# Mutations in a minibinder against a MerR-type protein

The surface covered by the binder was a largely helical patch on an HTH MerR-type domain-containing protein. Aspartates lay at one edge, beside a nonpolar stretch of tyrosine, leucine and methionine that ran towards a lysine-bearing loop. All structures and binding effects described here were computed, and none was measured.

Target sequence: MRIGELATKTGVSVRALRYYEEQGLLSAARSSGGQRHYLDDAVDRVYLIQMLYAAGLSSRTILDLLPCVDAKVNTPQSRAMLRAERDRIDRQITQLRQARKRLDEVIALSESPTNGCTRTDTDAVVA

Starting binder sequence: SSEEIISAIRSMSRGEKRAGFRAAMQAVNRIRAAADDDDDDAEERINELLQLASYFFVFYFWLN

The predicted pose of the binder on its target:
């Protein structure tokens, strides 16, 4: 099938499909006329790429993982890659939680009568 | 429950698992095409379908 038909079948834009090719995640074959041509299994590949991006994986991680998926082999290496990505996401959650905690403290200080930045404190010094 | 869903998927034929994966992802893409950017109900439905697709992924593409 041509790229337009693949886009229609998957509901993914032609622009997204070309991006997947640029990242090395999706490959087209060439017809005898030199035109790009996709087999039916390209539908599975497009959906797989979408799902892996939605899980937070980078293009590089997906690229490294796909040979194991294509071989239908669950290796210790492929499991380690998924754990590393899970650990990266855990670190991001920790950093966001810390940022929210800092913001909560700023909000609390801004509402405290003893620590507020009010004109009353400034006026007492000036007056 | 997740355990009931996983048990049902594990018992499917390979062809049924492949079809389930395609159907889940097709539904995700249809909802994205129809929904506004701030549609919280659509986002929740998409997340549920992506979880379902991940179960099909494991049993069809990876556990063999």
């Amino acid at each position: 099938m041509r790229i337009g038909e693949l886009a229609t079948k998957t509901g993914v834009s032609v622009r997204a499909l070309r991006y997947y090719e640029e990242q090395g995640l999706l490959s087209a074959a060439r017809s005898s006329g030199g035109q790009r041509h996709y087999l039916d299994d390209a539908v599975d590949r497009v959906y797989l790429i979408q799902m892996l991006y939605a899980a937070g994986l980078s293009s590089r991680t997906i690229l490294d993982l796909l040979p194991c998926v294509d071989a239908k082999v669950n290796t210790p290496q492929s499991r380690a890659m998924l754990r590393a990505e899970r650990d990266r996401i855990d670190r991001q959650i920790t950093q966001l939680r810390q940022a929210r905690k800092r913001l909560d403290e700023v909000i609390a200080l801004s509402e405290s009568p003893t620590n507020g930045c009010t004109r009353t404190d400034t006026d007492a010094v000036v007056a | 429950s997740s355990e009931e869903i996983i048990s049902a998927i594990r018992s499917m034929s390979r062809g049924e698992k492949r079809a389930g994966f395609r159907a889940a992802m097709q539904a995700v893409n249809r909802i994205r095409a129809a929904a506004d950017d701030d549609d919280d109900d659509a986002e929740e439905r998409i997340n549920e379908l992506l979880q379902l697709a991940s179960y099909f992924f494991v049993f069809y593409f990876w556990l063999n």

From the binder's second helix, Arg18 and Arg22 formed salt bridges with target Asp40 and Asp44, while Phe21 and Met25 lay against target Tyr47 and Met51. Its third helix contributed Leu50, Phe57, Phe61 and Trp62. Each step introduced mutations into the parent sequence, meaning the best binder up to that point.

## Gln26 to Ala and Leu50 to Tyr

All told, the variant with Gln26 to Ala and Leu50 to Tyr was predicted to bind more strongly. Leu50 had rested on target Ala54, and the larger tyrosine also reached target Met51. Gln26 had grazed target Lys9 and Tyr47, whereas alanine grazed only Tyr47. Either broader packing or removal of a flexible polar side chain could have helped. Both mutations were carried forward.

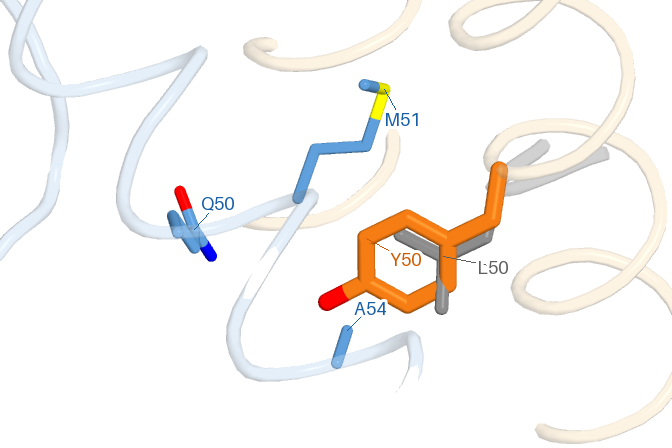
Leu50 to Tyr, with the old side chain in gray, the new one in orange, and target Gln50, Met51 and Ala54 in blue. Dashes in these pictures mark polar contacts in a single prediction; the text counts only contacts that most of the models share.

## Asp40 to Glu and Leu63 to Asn

Given Asp40 to Glu and Leu63 to Asn in the binder, binding was expected to improve. Position 40, in the third helix, made no lasting target contact in either form, and loop residue 63 gave up its packing against target Asn74. Elsewhere, binder Arg14 settled against target Lys72, and binder Asn29 against target Gly11, suggesting an indirect benefit. This variant became the parent sequence.

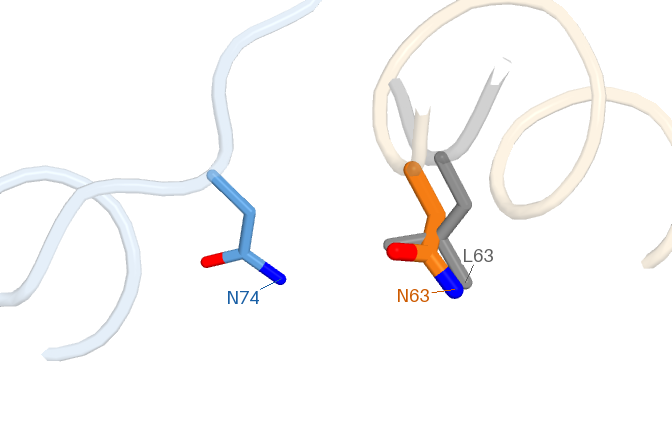
Leu63 to Asn beside target Asn74.

## Arg18 to Asn and Ala26 to Leu

The predicted outcome of Arg18 to Asn with Ala26 to Leu was a loss of binding strength. The short, neutral asparagine replaced salt bridges to target Asp40 and Asp44 with a hydrogen bond to Asp44. Leu26 brushed target Lys9, Thr10 and Tyr47, and binder Ala53 lost its packing against target Met51. Lost charge pairing was a plausible cause, and the parent sequence was retained.

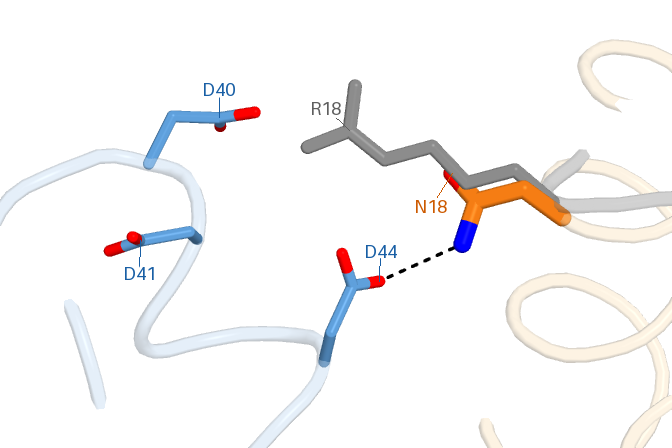
Arg18 to Asn with target Asp40, Asp41 and Asp44.

## Ala53 to Trp and Phe61 to Gln

Together, Ala53 to Trp and Phe61 to Gln were predicted to weaken binding greatly. In the parent sequence, Ala53 lay against target Met51, and Phe61 against target Asp44 and Val69. The variant could not be placed reliably on the target, so crowding by tryptophan and loss of aromatic packing remained conjectures. Neither mutation was kept.

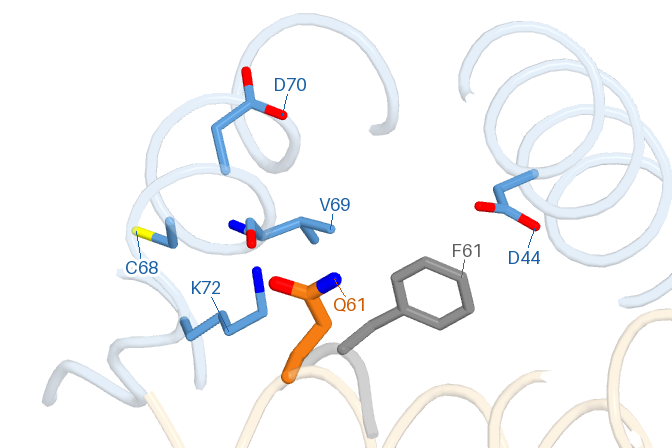
Phe61 to Gln, superimposed on the parent pose, with target Asp44, Cys68, Val69, Asp70 and Lys72.

## Ser7 to Ala and Ala27 to Gly

With Ser7 to Ala and Ala27 to Gly, predicted binding held steady. Neither position, in the first and second helices respectively, engaged the target consistently before or after, which probably explained the tolerance. Binder Phe21 gained packing against target Met51, but the parent sequence stood.

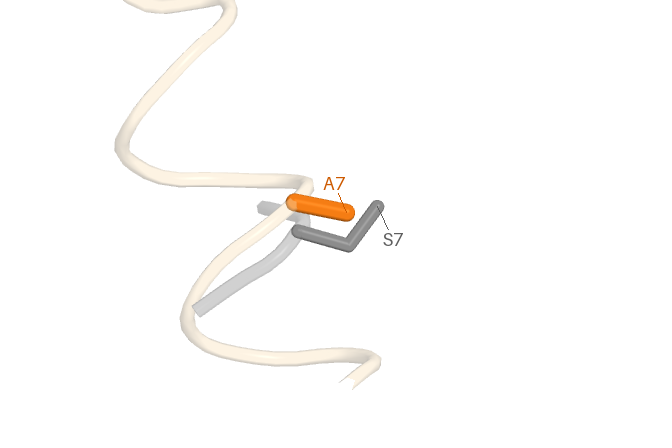
Ser7 to Ala, with no target residue near enough to be drawn.

## Ser7 to Ala and Arg32 to Lys

The variant combining Ser7 to Ala with Arg32 to Lys was computed to bind much as before. Position 7 stayed clear of the interface. Lys32, in the second helix, kept the positive charge and just reached target Gln50, where arginine had made no persistent contact. Binder Trp62 lost contact with target Leu65 at no evident cost. The variant was not adopted.

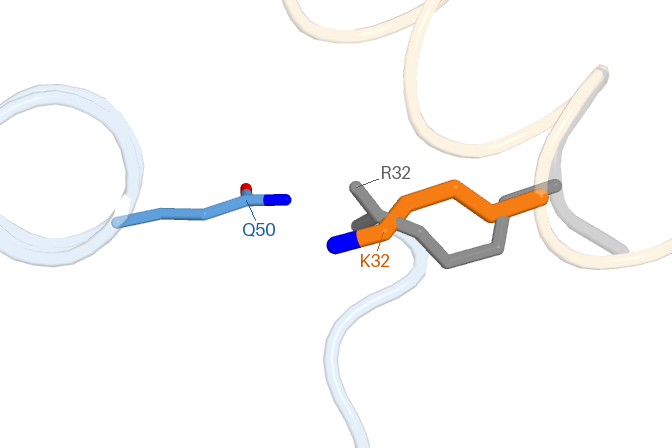
Arg32 to Lys near target Gln50.

## Arg18 to Gly and Phe61 to Tyr

Given Arg18 to Gly and Phe61 to Tyr, binding was expected to be greatly diminished. No dependable bound arrangement emerged, leaving the new contacts unknown. Glycine could not supply arginine's salt bridges and may have loosened the helix, while tyrosine's hydroxyl may have fitted poorly near target Asp44 and Val69. Both were discarded.

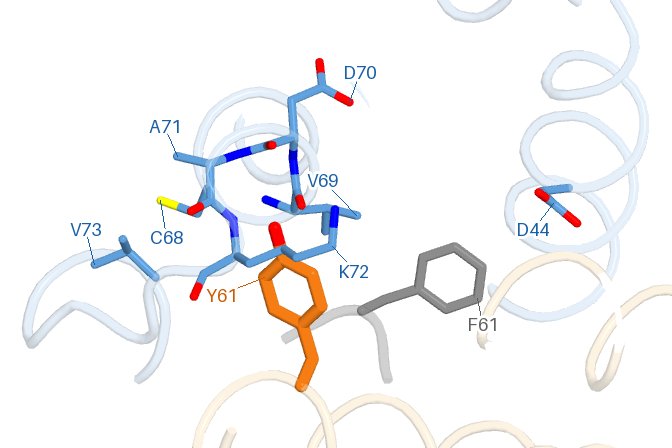
Phe61 to Tyr, overlaid on the parent pose, with target Asp44 and Cys68 through Val73.

## Arg18 to Lys and Val28 to Tyr

The modelled outcome of Arg18 to Lys with Val28 to Tyr was a large loss of binding. Lysine preserved the salt bridges to target Asp40 and Asp44, so lost charge could not explain it. Position 28 exchanged a glancing contact with target Gln50 for one with target Ala54.

Binder Tyr50 gained a hydrogen bond to the backbone of target Met51, but binder Met25, Asn29 and Ala53 lost packing against target Gln50, Gly11 and Met51, respectively. The mutations may have shifted how the helices sat, and they were not retained.

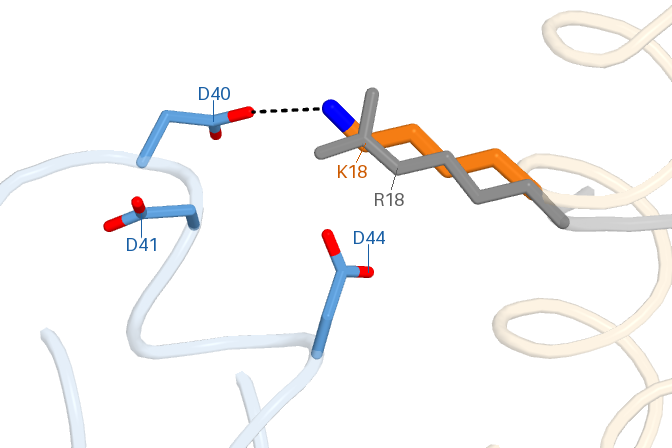
Arg18 to Lys facing target Asp40, Asp41 and Asp44.

## Ala26 to Ser and Arg32 to Lys

Ala26 to Ser and Arg32 to Lys were predicted to leave binding essentially unchanged. Serine, small like alanine, only skimmed target Tyr47, and Lys32 again brushed target Gln50. These conservative changes at the rim apparently mattered little, and the parent sequence remained in place.

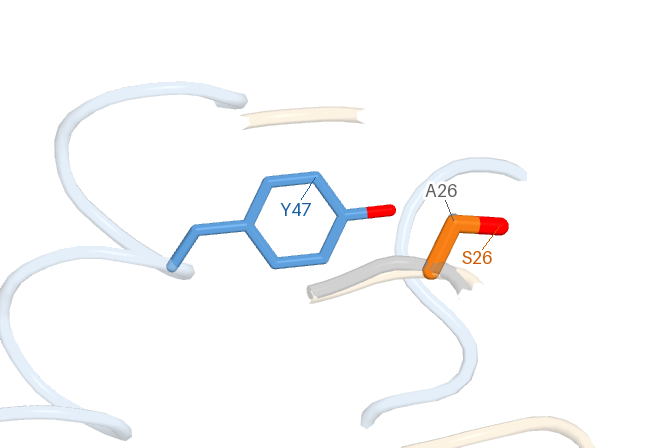
Ala26 to Ser next to target Tyr47.

## Ile5 to Thr and Tyr50 to Leu

For Ile5 to Thr with Tyr50 to Leu, the computed verdict was steady binding. Position 5, in the first helix, had no regular target partner in either form. Leucine kept target Ala54 but lost target Met51, while binder Trp62 traded packing against target Leu65 for a hydrogen bond to target Ser78. The tyrosine thus appeared dispensable, although it stayed in the unchanged parent sequence.

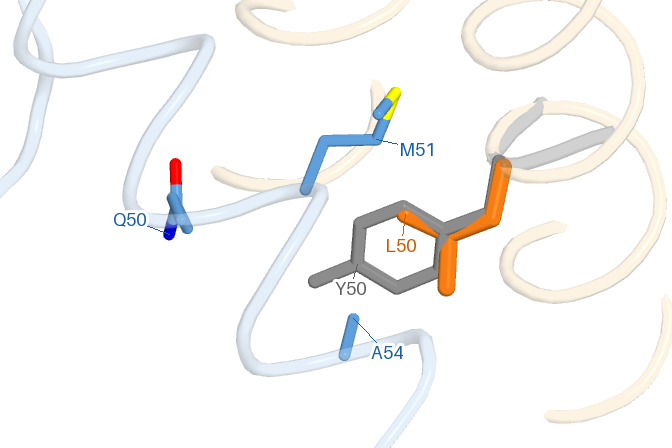
Tyr50 to Leu with target Gln50, Met51 and Ala54.

## Arg14 to Leu and Phe21 to Gln

Overall, the variant with Arg14 to Leu and Phe21 to Gln was predicted to bind far more weakly. Leu14 removed a like-charge approach to target Lys72, but also the packing there. Phe21 had nestled against target Tyr47 and Leu48, whereas glutamine only grazed these and Met51, and binder Ala53 parted from target Met51. A polar amide probably suited this nonpolar patch poorly, though its effect was not isolated. The pair was dropped.

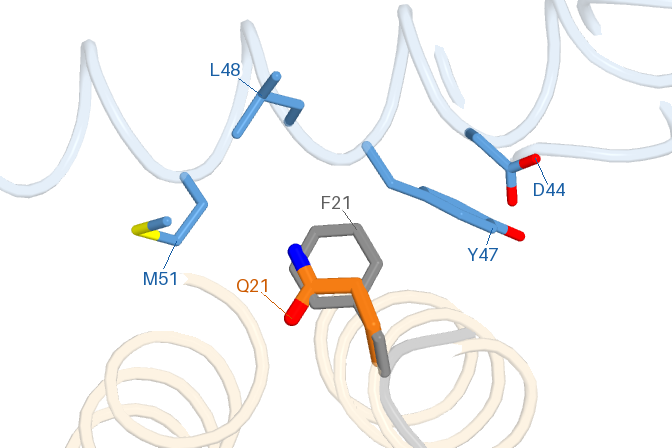
Phe21 to Gln among target Asp44, Tyr47, Leu48 and Met51.

## Arg18 to Lys and Ala26 to Ile

Given Arg18 to Lys and Ala26 to Ile, expected binding fell sharply. Lysine now bridged only to target Asp44. Ile26 packed against target Tyr47, but binder Arg22 lost contact with target Val43, as did binder Asn29 with target Gly11. Lysine's shorter reach, or displacement by the branched isoleucine, could have been responsible. Neither was carried forward.

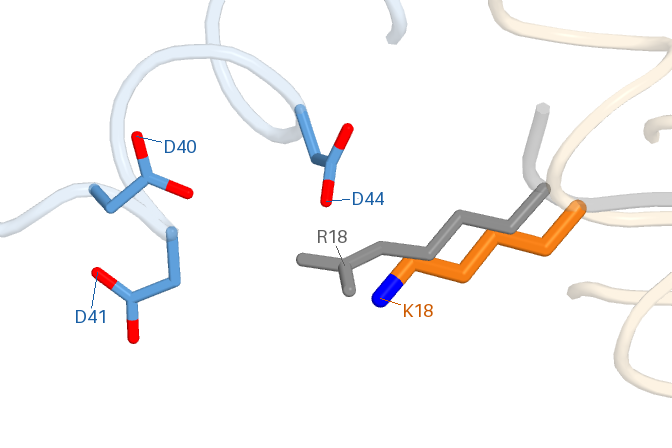
Arg18 to Lys alongside target Asp40, Asp41 and Asp44.

## Asn29 to Ser and Phe57 to Met

The predicted result of Asn29 to Ser with Phe57 to Met was a large loss of binding. Serine kept the hydrogen bond to the backbone of target Thr10, but lost the bond to target Gln50 and packing against target Gly11. Methionine still met target Leu48 and Met51 but no longer Val69, and binder Ala53 lost target Met51. Each replacement seemed to do only part of its predecessor's work, and both were rejected.

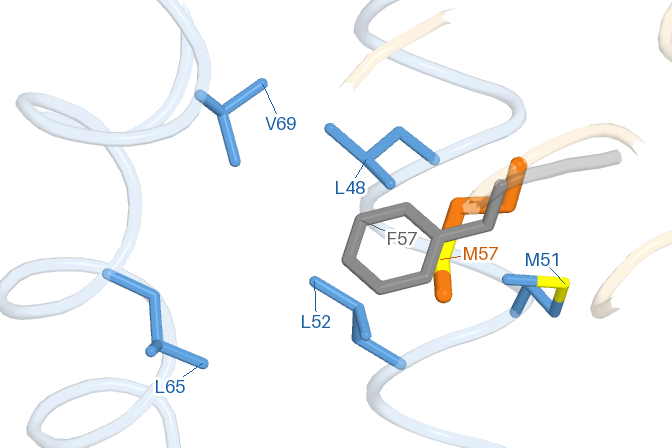
Phe57 to Met amid target Leu48, Met51, Leu52, Leu65 and Val69.

## Arg32 to Lys and Tyr50 to Leu

In this step, Arg32 to Lys and Tyr50 to Leu were predicted to leave binding about the same. Lys32 lightly touched target Gln50, and Leu50 retained target Ala54 without reaching Met51. This again suggested that leucine sufficed at position 50. The parent sequence was kept.

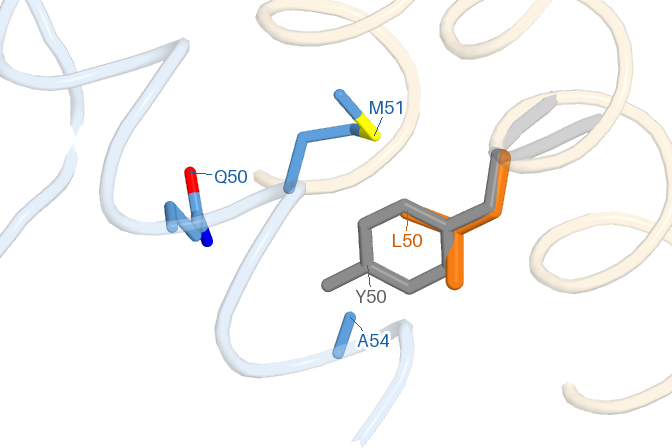
Tyr50 to Leu beside target Gln50, Met51 and Ala54.

## Arg22 to Glu and Phe61 to Asp

With Arg22 to Glu and Phe61 to Asp, modelled binding worsened greatly. Besides its salt bridges, Arg22 had hydrogen-bonded to the backbone of target Asp40 and lain against target Val43 and Tyr47. The variant's position on the target was too uncertain to assign contacts. Both mutations put negative charge at sites that had faced target Asp44, making repulsion a likely contributor, and neither was kept.

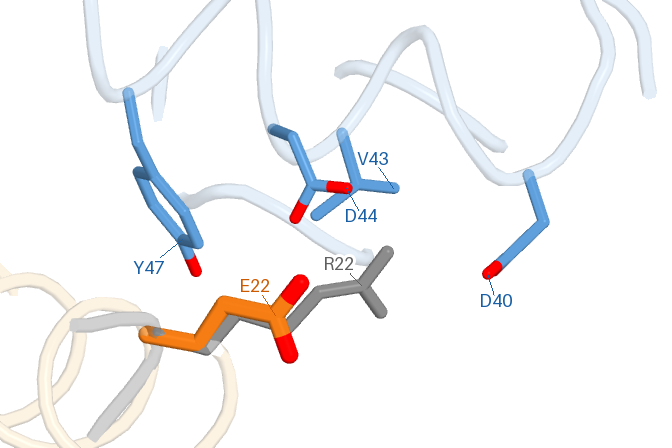
Arg22 to Glu, laid onto the parent pose, with target Asp40, Val43, Asp44 and Tyr47.

## Ala26 to Gln and Val28 to His

All told, the variant with Ala26 to Gln and Val28 to His was computed to bind more weakly. Gln26 grazed target Lys9 as well as Tyr47, and His28 lost valine's faint contact with target Gln50. Binder Tyr50 gained a hydrogen bond to the backbone of target Met51, but binder Asn29 and Ala53 lost packing against target Gly11 and Met51, respectively. Larger rim residues may have disturbed the fit. The variant was set aside.

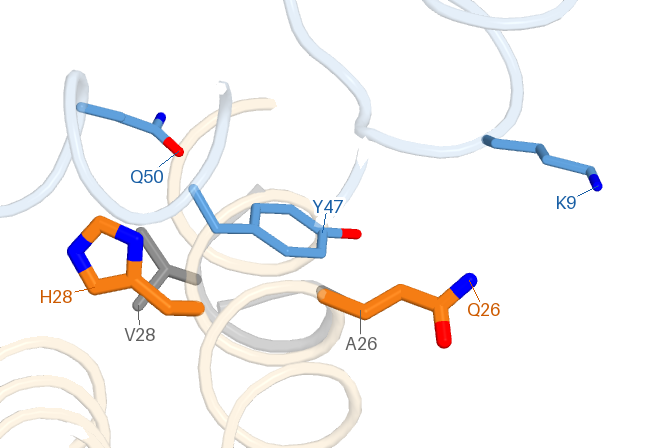
Ala26 to Gln and Val28 to His with target Lys9, Tyr47 and Gln50.

## Arg18 to Phe and Val28 to Ile

Given Arg18 to Phe and Val28 to Ile, much weaker binding was expected. Phenylalanine lay against target Asp44 but could form no salt bridges, and Ile28 made no lasting contact. Binder Arg22 also lost its interactions with target Asp40 and Val43. New packing of binder Phe21 against target Met51, and of binder Tyr60 against target Lys72, apparently could not compensate. The parent sequence was retained.

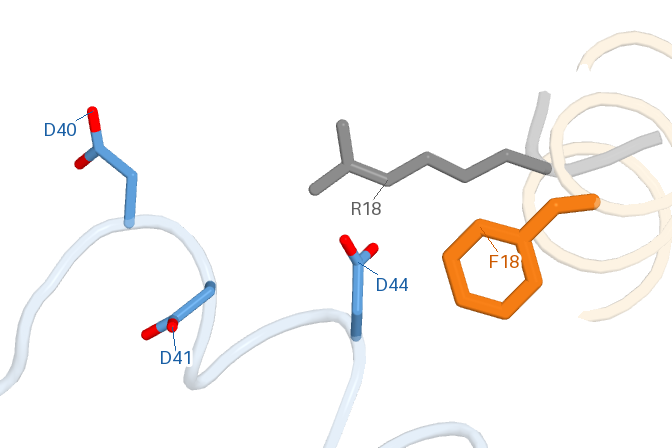
Arg18 to Phe opposite target Asp40, Asp41 and Asp44.

## The design with Gln26 to Ala, Asp40 to Glu, Leu50 to Tyr and Leu63 to Asn

The best design overall arose in the second step. It was predicted to bind more strongly than the starting binder, and its interface was modelled with confidence.

Final binder sequence: SSEEIISAIRSMSRGEKRAGFRAAMAAVNRIRAAADDDDEDAEERINELYQLASYFFVFYFWNN

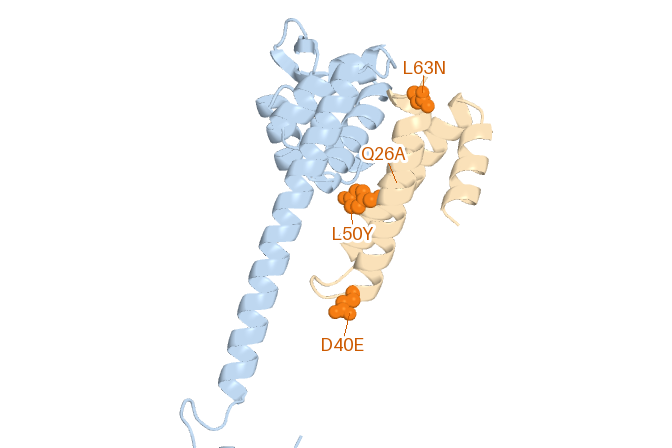
The final complex, with the target in pale blue, the binder in pale orange, and side chains that differ from the start as orange spheres.

The predictions favored arginine at binder positions 18 and 22, opposite target Asp40 and Asp44. Every variant that replaced either fared worse, even with lysine at 18. They also favored phenylalanine at 21, 57 and 61, over the surface spanning target Tyr47, Leu48, Met51 and Val69, and asparagine at 29, linking target Thr10 and Gln50. Because mutations came in pairs, each preference remained an inference. Binder Met25 and Trp62 supplied further nonpolar packing but were never varied.

Around this core, the predictions favored small residues at binder positions 26 and 53 and valine at 28, and accepted either leucine or tyrosine at 50. The changes tried at 5, 7, 27 and 32 made little difference. The features to avoid, on these predictions, were negative charge facing the target's aspartates, polar replacements for the phenylalanines, and added bulk at 26, 28 or 53.